# Mutating a nanobody against human RNase P subunit p20

The target is human ribonuclease P protein subunit p20.

Target sequence: MAENREPRGAVEAELDPVEYTLRKRLPSRLPRRPNDIYVNMKTDFKAQLARCQKLLDGGARGQNACSEIYIHGLGLAINRAINIALQLQAGSFGSLQVAANTSTVELVDELEPETDTREPLTRIRNNSAIHIRVFRVTPK

Starting nanobody, numbered sequentially along the chain: EVQLVESGGGLVQPGGSLTLSCAASGFDFDFLSMAWYRQAPGKKRELVAGVTLGGGAVYMDSVKGRFTISRDNAKNSVYLQMNSLRAEDTAVYYCAALPINSEPPAQWYWGQGTLVTVSS

Predicted complex (target, then binder):
Amino acid sequence: MAENREPRGAVEAELDPVEYTLRKRLPSRLPRRPNDIYVNMKTDFKAQLARCQKLLDGGARGQNACSEIYIHGLGLAINRAINIALQLQAGSFGSLQVAANTSTVELVDELEPETDTREPLTRIRNNSAIHIRVFRVTPK
Amino acid sequence: EVQLVESGGGLVQPGGSLTLSCAASGFDFDFLSMAWYRQAPGKKRELVAGVTLGGGAVYMDSVKGRFTISRDNAKNSVYLQMNSLRAEDTAVYYCAALPINSEPPAQWYWGQGTLVTVSS
Repeated sequence: MAENREPRGAVEAELDPVEYTLRKRLPSRLPRRPNDIYVNMKTDFKAQLARCQKLLDGGARGQNACSEIYIHGLGLAINRAINIALQLQAGSFGSLQVAANTSTVELVDELEPETDTREPLTRIRNNSAIHIRVFRVTPK
Repeated sequence: EVQLVESGGGLVQPGGSLTLSCAASGFDFDFLSMAWYRQAPGKKRELVAGVTLGGGAVYMDSVKGRFTISRDNAKNSVYLQMNSLRAEDTAVYYCAALPINSEPPAQWYWGQGTLVTVSS
């Protein structure tokens, strides 16, 4: 019984980094509005939280304050996104609420081989994502 | 850990003004959410005003327009300017702080309280 091989192209498997170099990642289809904040694990936690708070509070005297922001966490950043949202809420004196949604996002990478004798590969990675709306309400 | 020291309480006539101050130490003040609470005899402690890391302010309804909370991060201090004081503002006023960090849970820290008495 012979098994058919899938054609090479999009793969999810781990690749040997000695044989391939990441050329670029394809653009994400996720929202990129000014009030969308994508949390990452490289930037200091307090710095990312402070950026979110500044958007909600605005500049001096509250100018350009956002009535809502969206905090997005992918993969390892999900827990950090939750922690940022909850700490913003805890320090808001009842003026902020949170609403969370989840999704699975598909990320597409193009990989250049180290030698010209290999074809380029496309790597598809699935990540879990959280999208947290933090929005102003009137406290009671 | 976080230590809060209030000052500025005292006796004042109705219609008068006071400024309460609270100095904080033991944590990076840029990452403290700061508030004033008060407790009148026989009543529960209630939020008077709060100020976020970015300077956003929240007030209870009965003090809006009369009280102003502010923070001075260079002096590690939060202030409550109280104007047009009334007898019902008589209470012990407490400074409170919530540290914001990467490892919950945060807990509220409290000062010792400063008494404000509004009477003739």

Every structure and binding outcome here is computed, not measured.

## Mutant 1: M34I

If M34I is made, binding is likely to be comparable. Methionine and isoleucine at this CDR1 position both only graze target F93. Binder T52 shifts its packing from target Q53 to F93, and the starting design remains the running best.

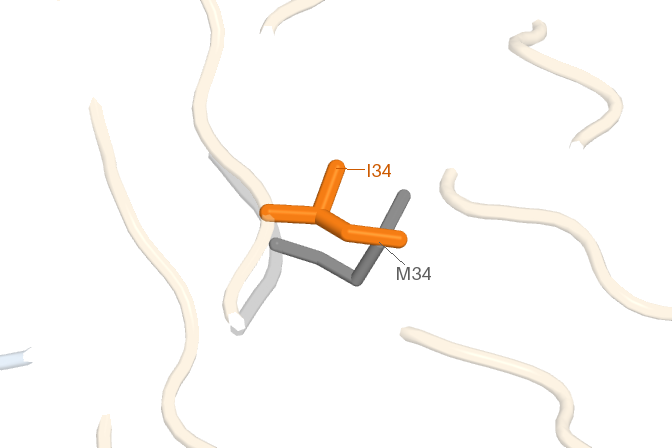
M34I, with the old side chain in gray and the new in orange; target residues, blue in other close-ups, are too distant to draw. The close-ups each come from a single predicted structure, whose polar contacts are dashed; only those that persist from model to model count as bonds in the text.

## Mutant 2: G50V+T52H+G54R

These CDR2 mutations are expected to weaken the complex severely, and they are dropped. Beforehand, binder T52 packs against target Q53 and hydrogen-bonds to target D57, while both glycines lightly brush the surface. The mutant cannot be placed reliably, so its contacts are unknown. Larger side chains may crowd the interface or distort the loop, but no single mutation can be blamed.

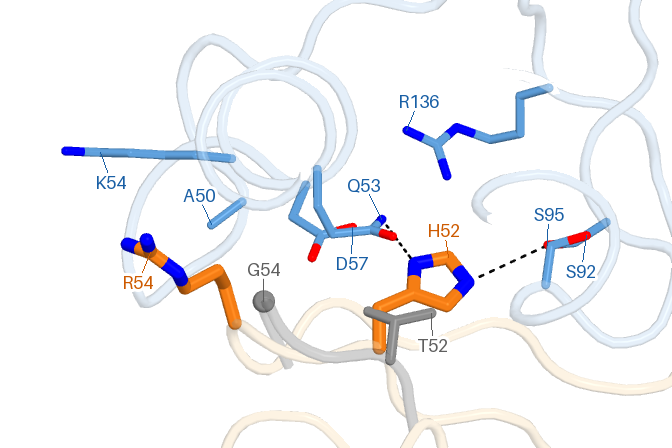
T52H and G54R, with target residues including Q53, K54 and D57.

## Mutant 3: F31L+L53F

When F31L+L53F is introduced, predicted binding is essentially unchanged. In CDR1, leucine rests against target K46 as phenylalanine does. In CDR2, F53 turns a glancing contact into packing on target L49, A50 and Q53, and the backbone of binder G56 gains a hydrogen bond to target D57. The added contacts bring no net benefit, and neither mutation is kept.

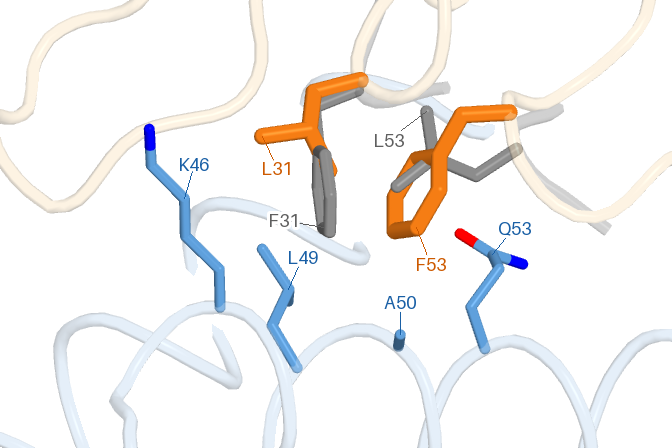
L53F and F31L, with target K46, L49, A50 and Q53.

## Mutant 4: N101F

The modelled outcome of N101F is no real change. This CDR3 position loses its backbone hydrogen bond to target Q87, and the ring only skims target K46 and Q87. New packing elsewhere, including binder V58 on target P139, may compensate. The running best stays as it is.

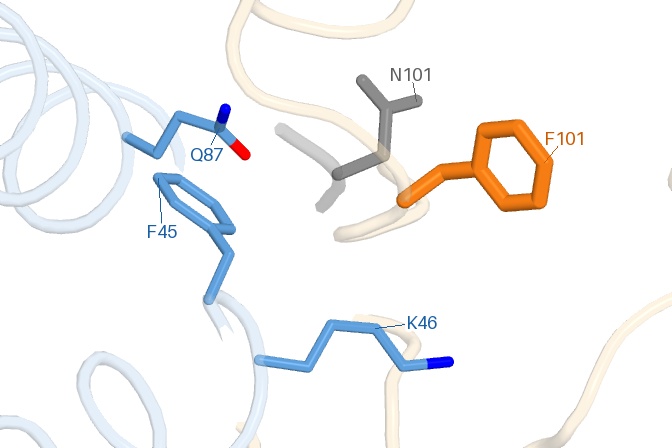
N101F, with target F45, K46 and Q87.

## Mutant 5: S102D+A106L

For predicted binding, S102D+A106L is beneficial, and this mutant becomes the running best. Both positions are in CDR3. Aspartate keeps serine's packing against target F45, while leucine reaches target Q87, where alanine has no lasting contact. That extra reach could explain the gain, but so might the added charge, since the two arrive together.

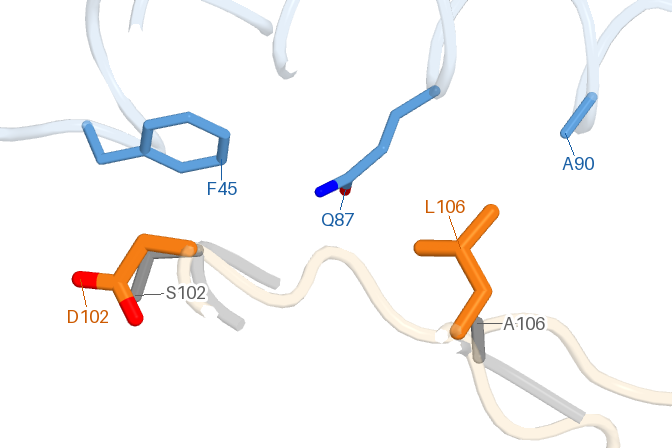
S102D and A106L, with target F45, Q87 and A90.

## Mutant 6: S33L

The computed verdict on S33L is unchanged binding, so serine stays. Leucine in CDR1 sits against target G91 and F93, which serine only brushes in the running best. CDR2 contacts also rearrange: binder L53 trades target A50 for L49, L88 and a backbone hydrogen bond with G91, while binder T52 lets go of target Q53 and D57. Gains and losses seem to cancel.

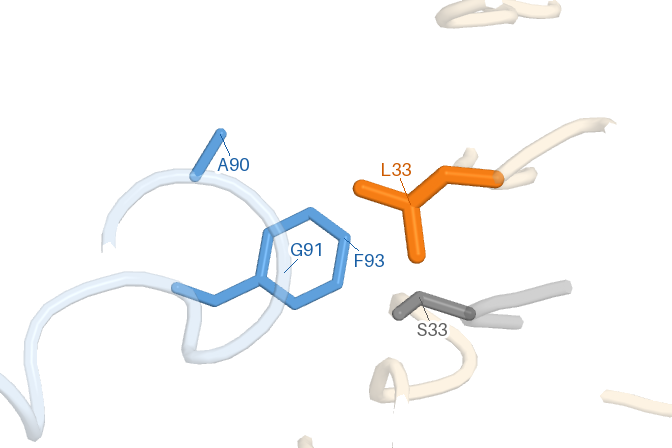
S33L, with target A90, G91 and F93.

## Mutant 7: M34I+A35V

If M34I+A35V is made in CDR1, binding is likely to be much poorer, and the pair is discarded. Position 35 packs on target F93 with either side chain, but binder L53 loses target A50 and Q53, and binder I100 exchanges target F45 for Q87.

Because M34I alone is neutral in the starting design, suspicion falls on A35V. A branched side chain may be too bulky against the target's aromatic ring, nudging the other loops out of place.

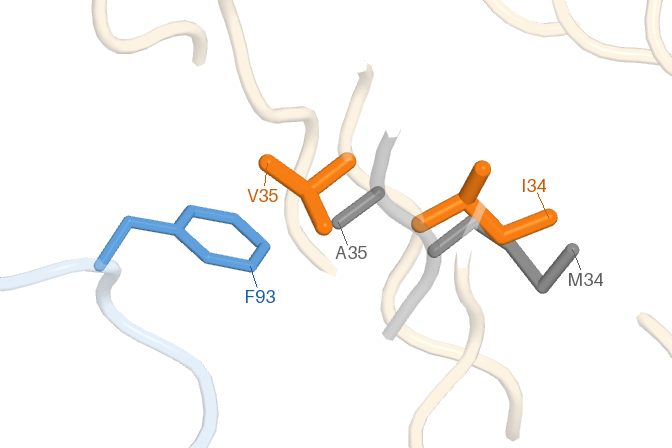
A35V and M34I, with target F93.

## Mutant 8: M34I+A57T

M34I+A57T is expected to strengthen the complex slightly, and both mutations are carried forward. Binder position 34 still only grazes target F93, and position 57 in CDR2 has no stable contact before or after. A salt bridge appears between binder D28 and target K46, hinting at an indirect effect that the mutated residues' own contacts do not explain.

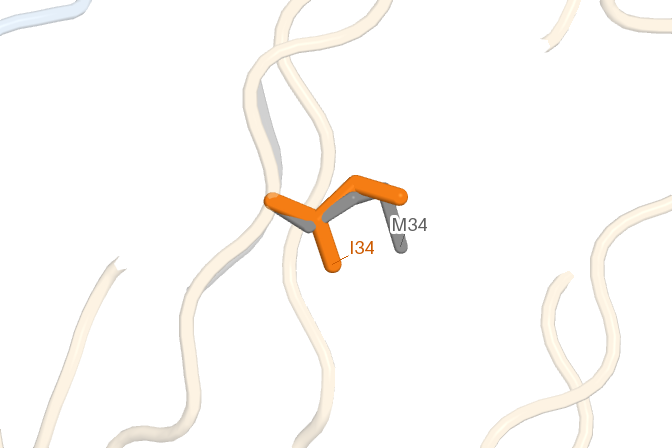
M34I, with no target residue near enough to draw.

## Mutant 9: N101I+E103G+Q107G

When these CDR3 mutations are introduced, predicted binding improves slightly, giving a new running best. Binder I101 retains the backbone hydrogen bond to target Q87, and binder G103 adds its own. Position 107 remains without a steady partner.

Binder D102 now forms a salt bridge with target R80, and binder S33 hydrogen-bonds to the backbone of target G91. Losses include the salt bridge to target K46 and binder L106's packing on target Q87. Glycine's flexibility may let the loop settle differently, though the gain belongs to the set as a whole.

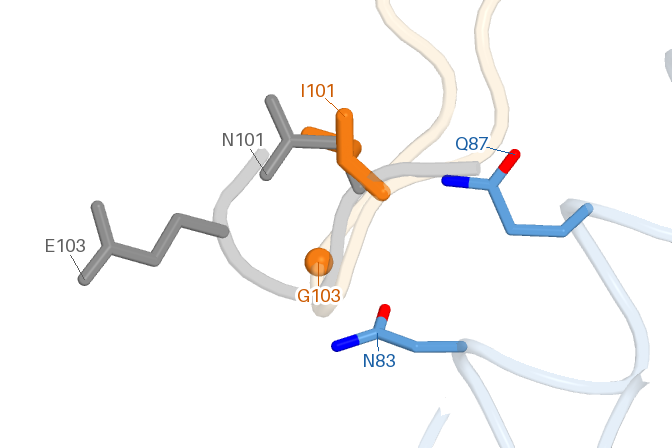
N101I and E103G, with target N83 and Q87.

## Mutant 10: I101N

The predicted outcome of reverting with I101N is no change, and isoleucine stays. The hydrogen bond to target Q87 uses the binder's backbone and survives the swap. Binder D28 regains target K46, while binder P104 loses a backbone hydrogen bond to target Q87. This suggests that N101I contributes little to the previous gain.

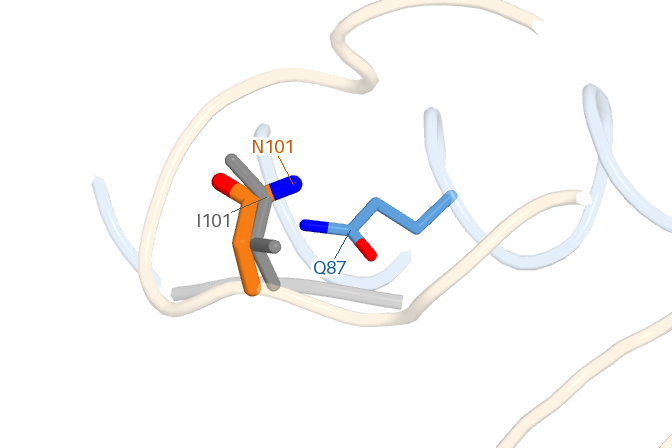
I101N, with target Q87.

## Mutant 11: V51Y

For modelled binding, V51Y is harmful, so valine stays. Neither side chain at this CDR2 position does more than skim target F93. However, neighbouring binder T52 leaves target Q53 and D57 for F93, and binder S33 loses its hydrogen bond to target G91. The bulky ring probably disturbs the loop without adding useful contact of its own.

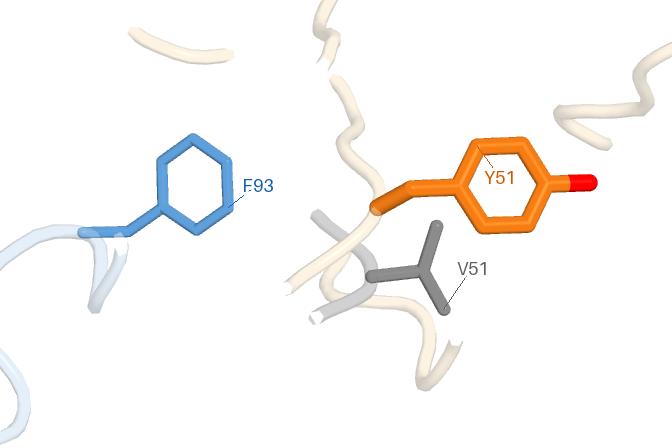
V51Y, with target F93.

## Mutant 12: I34V

The verdict on I34V is unchanged predicted binding, and it is not kept. Valine, like isoleucine and methionine here in CDR1, scarcely reaches target F93. Binder T52 loses its packing on target Q53 at no evident cost.

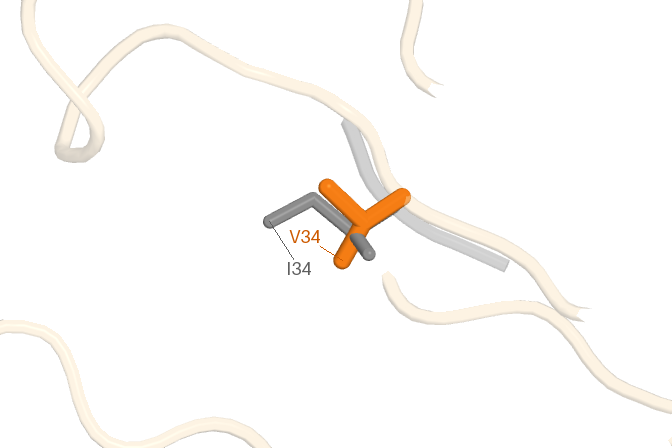
I34V, with no target residue near enough to draw.

## Mutant 13: F29D

If F29D is made, binding is likely to be slightly better, and it joins the running best. Neither residue at this CDR1 position holds a contact with the target, but the neighbours change. Binder D30 forms a salt bridge with target K46 as binder F31 leaves that lysine, and binder L32 packs on target L49 and Q53. Removing the ring may reshape CDR1 enough to outweigh some lost CDR3 contact with target Q87.

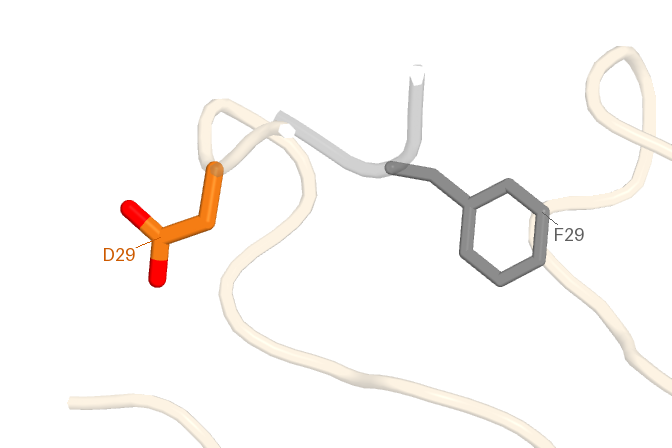
F29D, with the old binder laid onto the new pose and no target residue near enough to draw.

## Mutant 14: T52L+I100W

T52L+I100W is expected to leave the complex about as stable, and it is not adopted. In CDR2, leucine keeps target Q53 and adds F93, but lacks threonine's hydroxyl and loses the hydrogen bond to target D57. In CDR3, tryptophan covers target F45, K46 and L49, just as isoleucine does. A new salt bridge from binder D29 to target K46 may help offset the losses.

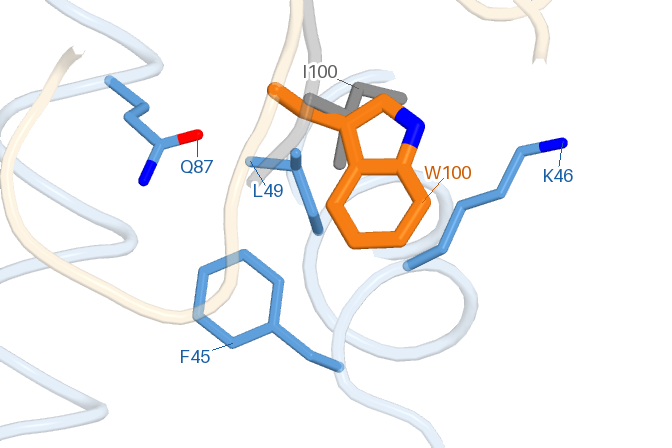
I100W, with target F45, K46, L49 and Q87.

## The resulting design

The overall best is mutant 13, carrying F29D+M34I+A57T+N101I+S102D+E103G+A106L+Q107G. It is predicted to bind far better than the start, with a confidently modelled interface.

Final sequence: EVQLVESGGGLVQPGGSLTLSCAASGFDDDFLSIAWYRQAPGKKRELVAGVTLGGGTVYMDSVKGRFTISRDNAKNSVYLQMNSLRAEDTAVYYCAALPIIDGPPLGWYWGQGTLVTVSS

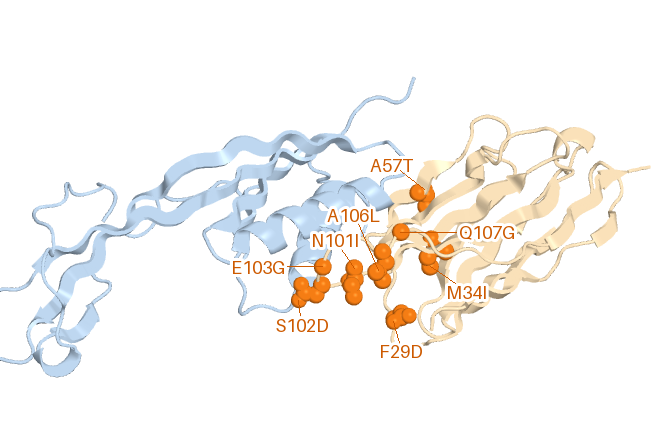
The final complex, with the target in pale blue, the binder in pale orange and the changed side chains as orange spheres.

## What this target wants

The predictions favor a hydrophobic cradle for target F93, built from binder A35, L47, V58 and W108, with binder S33 hydrogen-bonding to the backbone of target G91. Nonpolar binder L32, L53, L98 and I100 cover the target's helices.

Polar contacts complete the favored interface. Acidic binder D30 and D102 pair with target K46 and R80, respectively. Binder T52 and the G54 backbone hydrogen-bond to target D57, and the CDR3 backbone engages target Q87.

The predictions disfavor tyrosine at binder position 51, enlarging 50, 52 and 54 together, and probably valine at 35. Extra bulk at binder positions 33, 53, 100 and 101 brings no predicted advantage in the mutants tried, so the smaller residues appear sufficient there.